Reading the interface between a minibinder and a Eubacteriales ATP-binding protein

The surface in question belongs to an ATP-binding protein from Eubacteriales and is made mostly of helices, with a few loop residues alongside. The binder is a small protein built from two helices and a connecting loop. Every structure and outcome here is a computed prediction, plausible but untested by experiment.

Target sequence: MTLNKFSVTADLDYSPESIDSFINICEGLISCITNDSSAKYFLKTAVDELSVNSIQHGYLKKSGKIRVCIERREDKIYLEIADHGIGIDPSAVNINREAQTEEDLQPNGWAMAILNRISNGVSIRSNHPRGAIVSLSINLPFNH

Starting binder: MKKEKEKKIKEIKKRLDFLDWAKRRFKKLKDEVRKNPDKIDEEEYKIIIMVLKFTLARISKKYKKYTKKLKKVS

Predicted starting complex, target first:
Amino acid sequence: MTLNKFSVTADLDYSPESIDSFINICEGLISCITNDSSAKYFLKTAVDELSVNSIQHGYLKKSGKIRVCIERREDKIYLEIADHGIGIDPSAVNINREAQTEEDLQPNGWAMAILNRISNGVSIRSNHPRGAIVSLSINLPFNH
Amino acid sequence: MKKEKEKKIKEIKKRLDFLDWAKRRFKKLKDEVRKNPDKIDEEEYKIIIMVLKFTLARISKKYKKYTKKLKKVS
């Protein structure tokens, strides 16, 4: 019923309509690769959070594409979103903060810090020629 | 109306439209998660709801910020 090896990569225009359509399809795609309800809601939340962040970088700054990848390999699911926006500001991203919950949290980094803690970790790196690539993975069964 | 002022108003309105769209998406997902509490482990439920609450609060704060900017420019 579910696929142990699966990959979808989509190139989306910077628009809420394009991303909205893709995310509305994502529920079916995620259901193809897992029956774990907690994993499904986590992945929907992560796709939404990462996608909205990418639109903020690209949608208001003109044309460009956002690449979304959802992949399952055995008992791991990977999510990656790449944009062509401004790139990474290292001072604004502290996703490796530990245990010091409310004092370390910045409004722009709070959701990312949580995603980092309950996944296998959030990776943020530069895209070429510009932009950011944000990725994470989770194990199945999802029990964090 | 000055072209520079008109351009600034358009940019602020685009930002507000985007924030409204984002708010609707996260609220819909939060409502879906809340409708199905028995389908999710209790700890994961709490964590997912917390992420959604913080994201919605961030969107609301930005919406207020840009609404104030629109009033100033107008």
């Amino acid at each position: 019923m579910t696929l142990n090896k699966f990959s979808v990569t989509a190139d989306l225009d910077y628009s809420p309509e394009s991303i909205d359509s893709f995310i509305n399809i994502c529920e079916g795609l995620i259901s193809c690769i897992t029956n774990d309800s907690s994993a499904k809601y986590f992945l929907k939340t992560a796709v939404d959070e990462l996608s909205v962040n990418s639109i903020q970088h690209g949608y208001l700054k003109k044309s460009g594409k956002i690449r979304v990848c959802i992949e399952r390999r055995e008992d791991k699911i990977y999510l990656e979103i790449a944009d062509h926006g401004i790139g990474i500001d290292p001072s604004a991203v502290n996703i490796n903060r530990e245990a010091q919950t409310e004092e370390d949290l910045q409004p722009n980094g709070w959701a990312m810090a949580i995603l980092n803690r309950i996944s296998n970790g959030v990776s943020i790196r530069s895209n070429h020629p510009r932009g950011a690539i944000v990725s994470l993975s989770i194990n199945l069964p999802f029990n964090h | 109306m000055k072209k520079e002022k008109e351009k600034k108003i358009k940019e602020i309105k685009k930002r507000l439209d985007f924030l409204d769209w984002a708010k609707r998406r996260f609220k819909k997902l939060k409502d879906e998660v809340r409708k199905n509490p028995d389908k999710i482990d209790e700890e994961e439920y709490k964590i997912i709801i917390m992420v959604l609450k913080f994201t919605l609060a961030r969107i609301s704060k930005k919406y207020k910020k840009y609404t104030k900017k629109l009033k100033k420019v107008s």

All swaps are in the binder. Each trial is built on and compared with the current lead, initially the starting design, which the model cannot place on the target with confidence.

Trial 1 pairs F26Y in the first helix with I48M in the second, and scores below the start. One swap adds a hydroxyl and the other trades a branched side chain for a flexible one. Neither design has a reliable pose, so contacts cannot explain the drop.

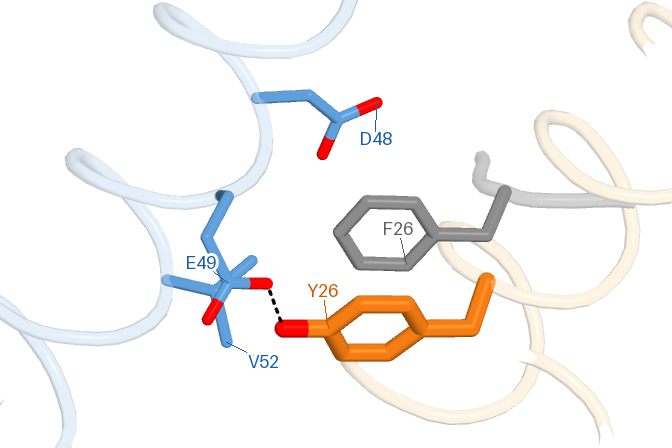
F26Y near target D48, E49 and V52, with the old side chain gray, the new one orange and target residues blue. The close-ups each come from a single predicted structure, whose polar contacts are dashed; some don't hold up in repeat predictions, and the text doesn't count them.

Trial 2, L29Q in the first helix, scores far above the start and becomes the current lead. The binder now settles into a pose, with Q29 just brushing target E27, Y41, K44, T45 and D48. An amide probably suits this polar, charged patch better than leucine, though such light contact hardly accounts for the whole gain.

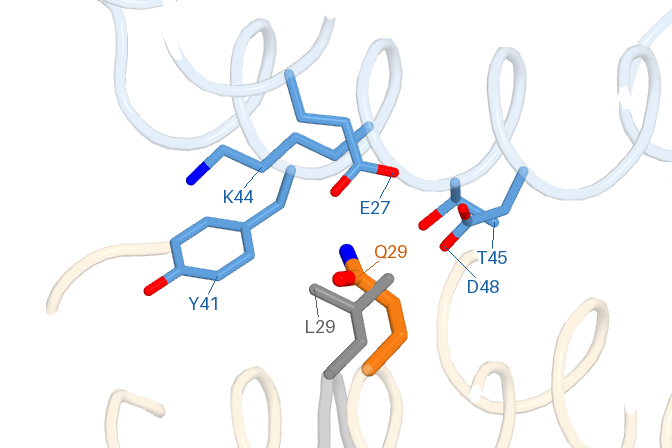
L29Q with target E27, Y41, K44, T45 and D48.

Trial 3 makes R58S/K72E in the second helix and scores far above the lead, so both swaps stay. Binder R58 forms a salt bridge with target E49 and lies against P107. Serine keeps the P107 contact and hydrogen-bonds to target N108 instead, while binder V51 shifts from target T45 to E49. Position 72 has no lasting contact either way. A small polar residue may fit this target loop better, but K72E also changes the net charge, and the credit cannot be divided.

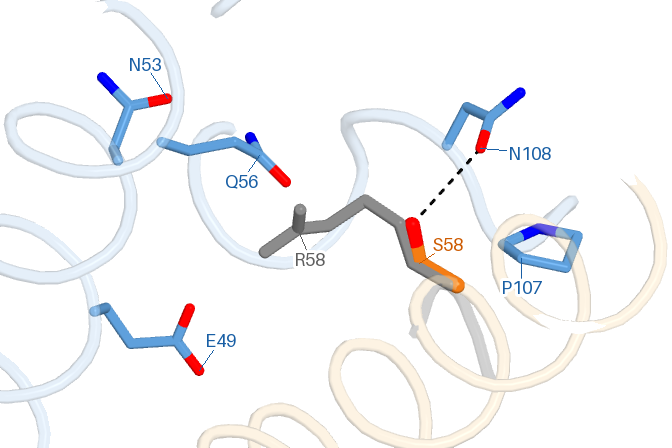
R58S with target E49, P107 and N108.

In trial 4, R25K/F26Y/E32P scores far below the lead. No dependable pose remains. In the lead, binder R25 forms salt bridges with target D20, E27 and D48, F26 rests on target D48, E49 and V52, and E32 grazes target Y41. Lysine offers fewer hydrogen bonds, tyrosine adds a hydroxyl, and proline disrupts helices, so any of them could be responsible.

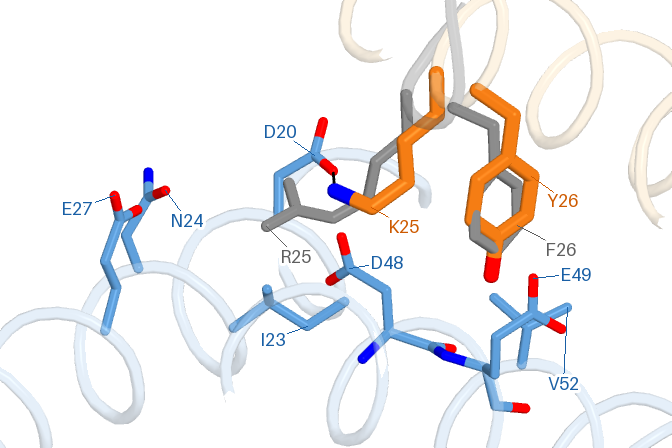
R25K and F26Y with target D20, E27, D48, E49 and V52.

Trial 5 is W21M alone, and it too scores far below the lead. This first-helix tryptophan covers target P16, I19, D20, I23 and V52 and hydrogen-bonds to D20. Methionine has neither the broad ring nor its NH donor, which may be why the pose becomes uncertain.

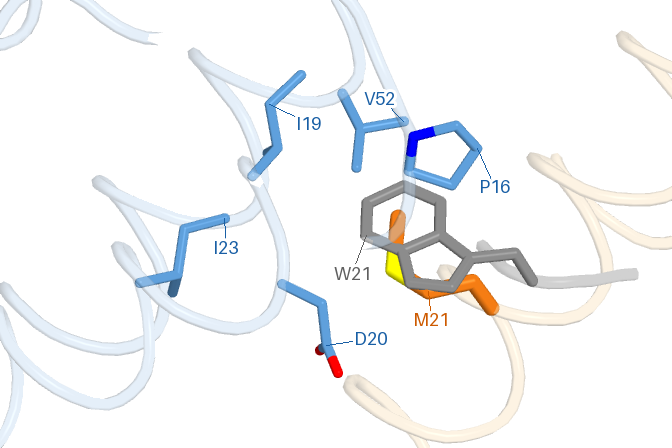
W21M with target P16, I19, D20, I23 and V52.

F26Y/K39R/I40M, trial 6, scores far below the lead and cannot be placed reliably. In the lead's loop, K39 makes a backbone hydrogen bond to target S37, and I40 sits against target S38 and Y41. Arginine could keep a backbone bond, so suspicion falls more on I40M or on F26's new hydroxyl near the target's acids, but nothing is isolated.

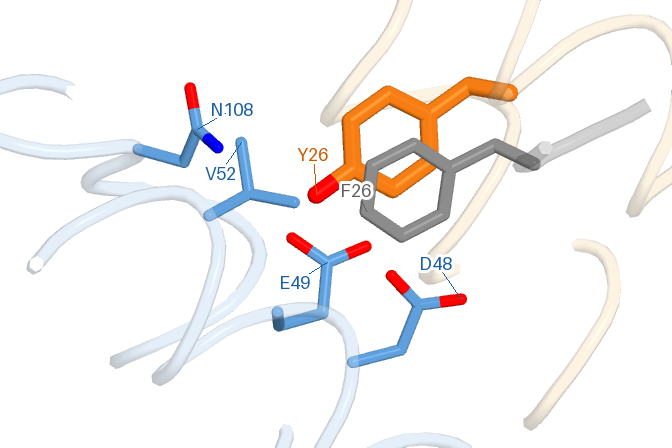
F26Y with target D48, E49, V52 and N108.

Trial 7 tries R25M/I47P/F54V, which scores far below the lead. The binder adopts a different pose, with M25 against target F142. In the second helix, I47 had touched target I118 and H144, and F54 target L105, W110 and I114; neither replacement holds a contact. A mid-helix proline and a lost aromatic ring plausibly unseat this side.

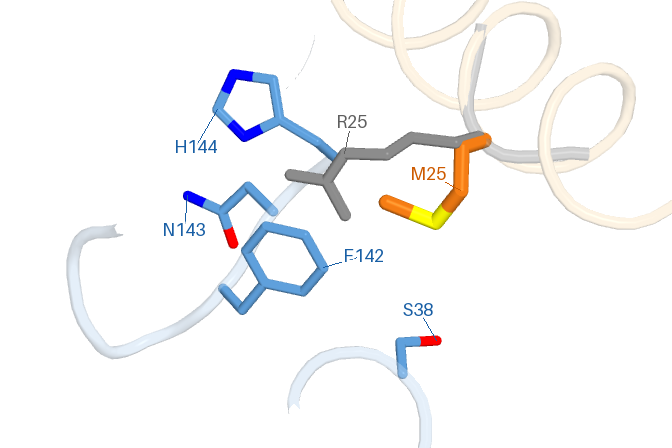
R25M with target S38, F142, N143 and H144, the old binder laid onto the new pose.

With V51I, trial 8 scores above the lead and replaces it. Valine in the second helix touches target E49, A111 and I114, whereas isoleucine touches E49, I114 and L115. The extra carbon seems to fill this largely hydrophobic site more fully. Binder S58 also gains packing against target N108.

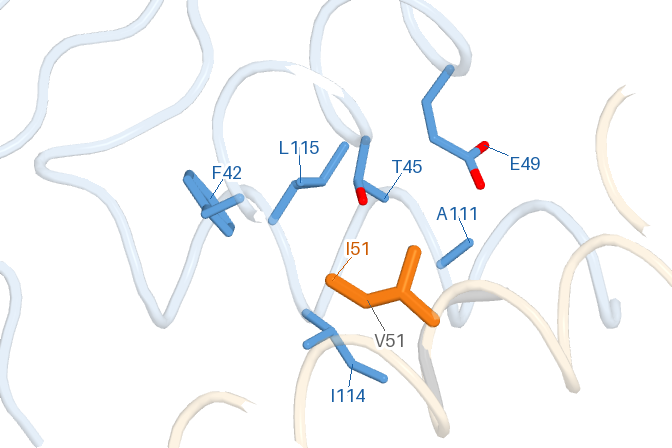
V51I with target E49, A111, I114 and L115.

Trial 9, T55S in the second helix, scores below the lead. Serine keeps the hydrogen bond to target E49 but loses threonine's packing against it, and binder I51 loses its E49 contact too. New contacts with target V52 and P107 appear elsewhere. The methyl group apparently matters even when the hydroxyl survives.

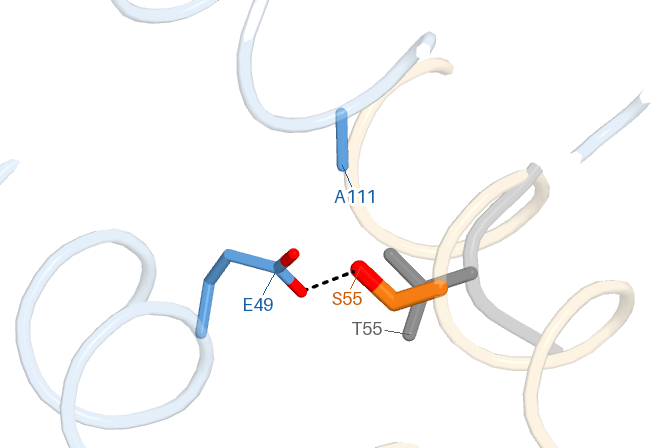
T55S with target E49 and A111.

Trial 10 combines W21V/I40M/D41Y and scores below the lead. Of tryptophan's partners, V21 reaches only target P16. In the binder's loop, M40 keeps the old contacts, and the new tyrosine keeps the backbone bond to target S38 while adding N143. The missing ring is the likeliest cost, although this combination retains a pose where W21M did not.

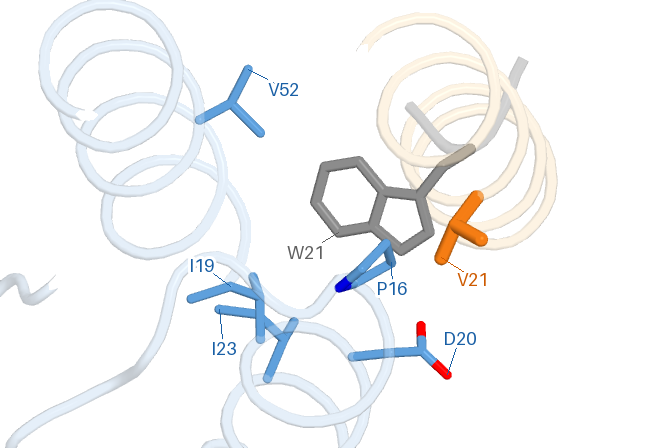
W21V with target P16, I19, D20, I23 and V52.

R15I in the first helix is trial 11, and it scores below the lead. Both side chains lean on target L60, and only scattered contacts change elsewhere, leaving the drop unexplained. Putting a more hydrophobic residue beside a leucine is no guarantee of a gain.

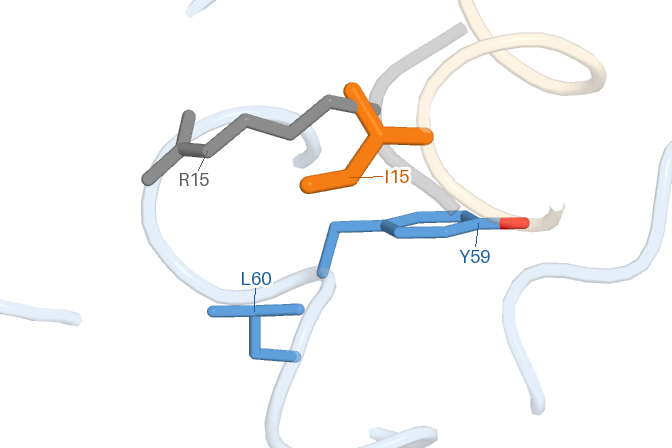
R15I with target Y59 and L60.

Trial 12 makes R25Q by itself and scores far below the lead. Besides its three salt bridges, the arginine hydrogen-bonds to target N24 and lies against I23. With glutamine the pose is no longer trustworthy. This lead seems to depend on that network, though another set of contacts need not.

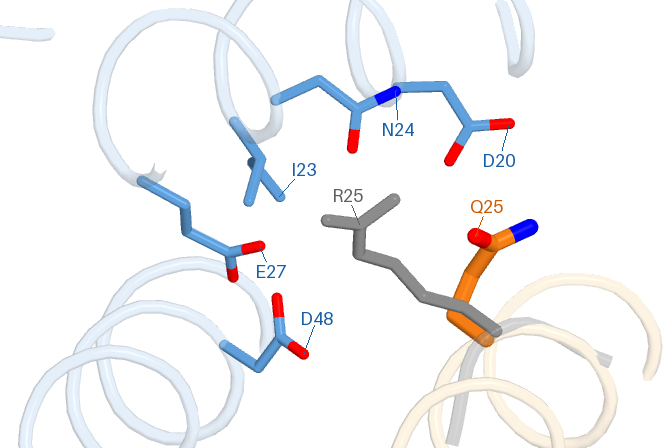
R25Q with target D20, N24, E27 and D48, the variant laid onto the earlier design's pose.

Trial 13, K65Y, scores level with the lead and is not kept. Lysine here, late in the second helix, has no stable partner, while tyrosine reaches target L105. The contact may be too peripheral to count.

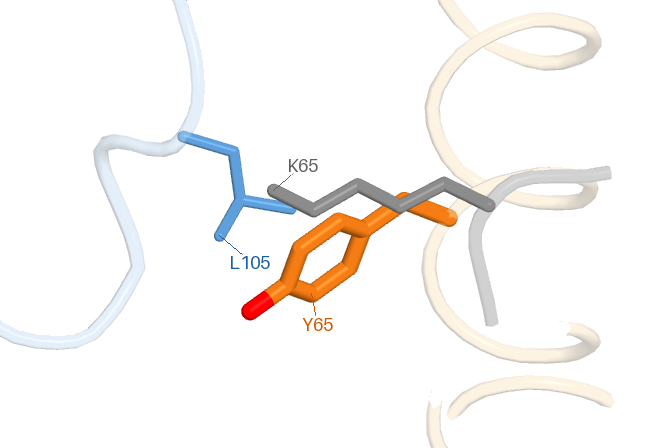
K65Y with target L105.

E43D in trial 14 also scores about even, and the lead stands. Glutamate near the start of the second helix rests on target H144, which the shorter aspartate only skims. That contact appears to contribute little.

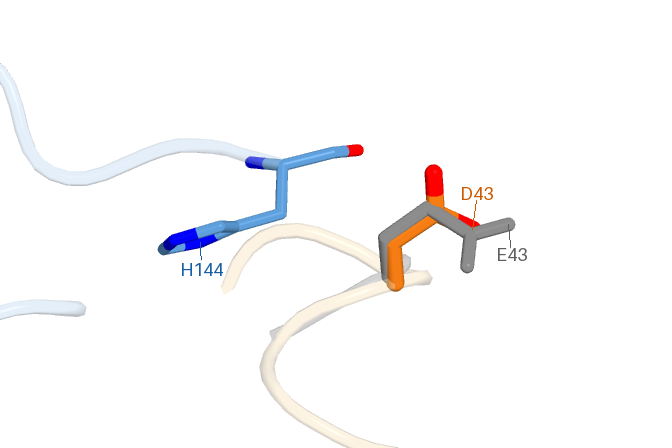
E43D with target H144.

Trial 15, R25Q/D41Y/M50A, scores far below the lead. Again there is no credible pose. In the lead, binder D41 makes a backbone bond to target S38 and M50 touches target I114, but R25Q already causes a similar fall alone, so little is learned about either position.

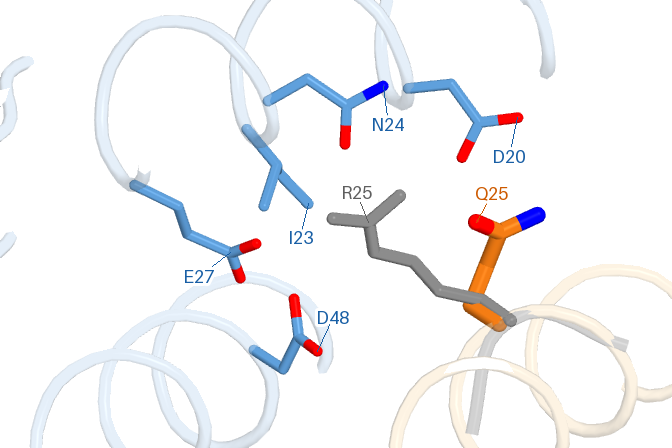
R25Q with target D20, E27 and D48, the variant laid onto the earlier design's pose.

In trial 16, F54Y scores much the same as the lead and is left behind. Tyrosine preserves the contacts with target W110 and I114 and adds L105. The ring probably does the work, with room to spare for a hydroxyl.

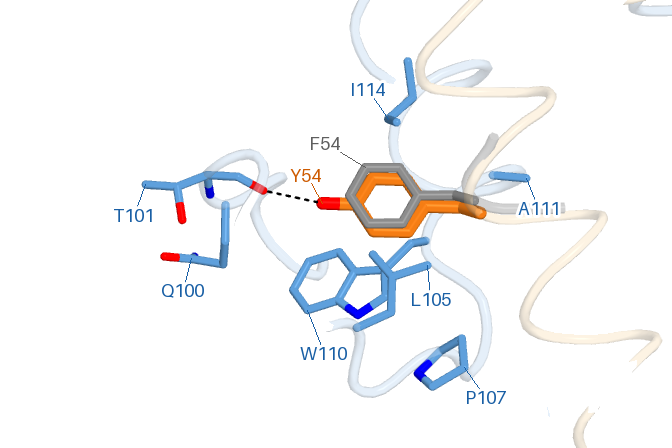
F54Y with target L105, W110 and I114.

Trial 17 brings F18Q/I47L/I51A and scores below the lead. Binder F18, in the first helix, lies on target V52, Q56 and Y59, whereas glutamine only grazes target I55 and L60. Binder A51 regains target A111 but loses E49 and L115. Binder L47 adds target I114 and R117 to its I118 contact. Reduced hydrophobic bulk at 18 and 51 is a reasonable, unproven explanation.

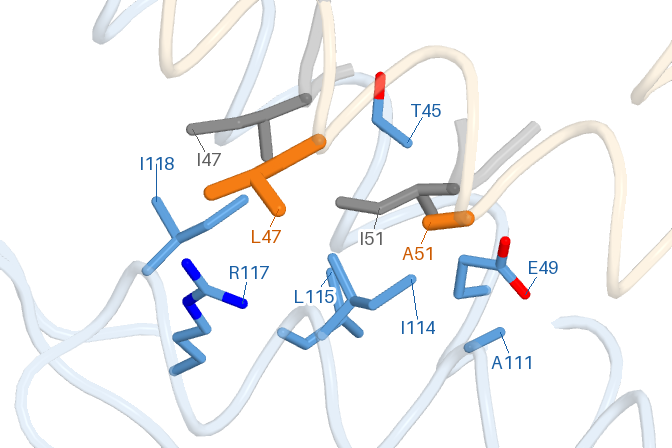
I51A and I47L with target E49, I114, L115, R117 and I118.

Trial 18, R25V/E44I/I47N, scores above the lead and takes its place. Binder V25 gives up the salt bridges and simply rests on target D48. Binder I44 keeps glutamate's contacts with target S38, F142 and N143 but loses H144, hydrogen bonds included. Binder N47 retains target I118, adds I114 and hydrogen-bonds to R117, while W21 gains target I55. Hydrophobic contact with F142 and the new polar bond may offset the lost arginine network. No single swap can take the credit, but R25 is clearly dispensable in this combination.

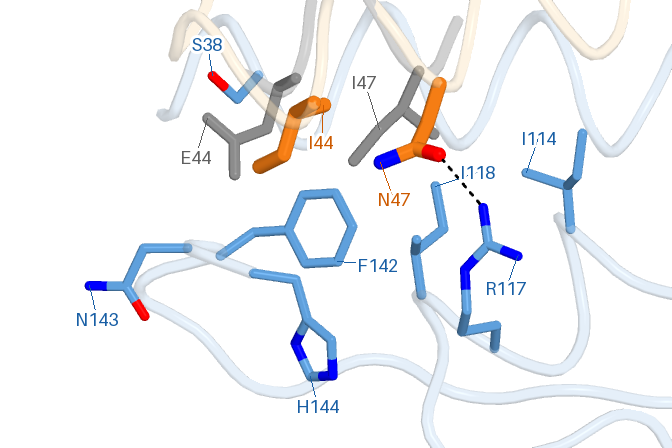
E44I and I47N with target S38, I114, R117, I118 and F142.

That design is the overall best. It carries R25V/L29Q/E44I/I47N/V51I/R58S/K72E, scores far above the start and has a confidently predicted interface.

Final binder: MKKEKEKKIKEIKKRLDFLDWAKRVFKKQKDEVRKNPDKIDEEIYKNIIMILKFTLASISKKYKKYTKKLKEVS

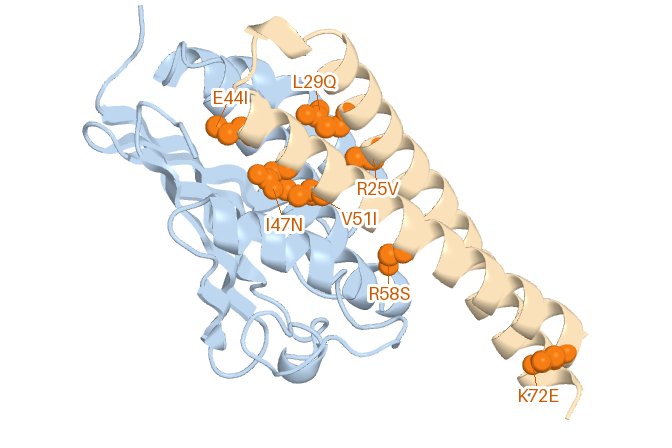
The final complex, with the target pale blue, the binder pale orange and side chains that differ from the start as orange spheres.

On the binder's first helix, the predictions favor tryptophan at 21 over target P16, I19, D20 and V52, and glutamine at 29, which ends up hydrogen-bonded to target T45. They also lean toward phenylalanine at 18 and 26, although neither was changed alone. Position 25 depends on context: arginine suits the target's acidic patch, and valine succeeds in the company of I44 and N47.

On the second helix, they favor isoleucine at 51 against target I114 and L115, threonine at 55 against target E49, and an aromatic ring at 54 against target W110. Serine at 58 beside target N108, isoleucine at 44 beside target F142 and asparagine at 47 beside target R117 are supported only as parts of combinations. Binder positions 43 and 65 tolerate the swaps tried.

The predictions argue against shrinking binder residues 21, 51 or 55, and against R15I or R25Q alone. Helical prolines and F26Y appear only in losing combinations and deserve caution. Overall, this target is predicted to prefer well-filled hydrophobic sites bordered by well-placed hydrogen bonds, and an added contact or salt bridge does not by itself make a better design.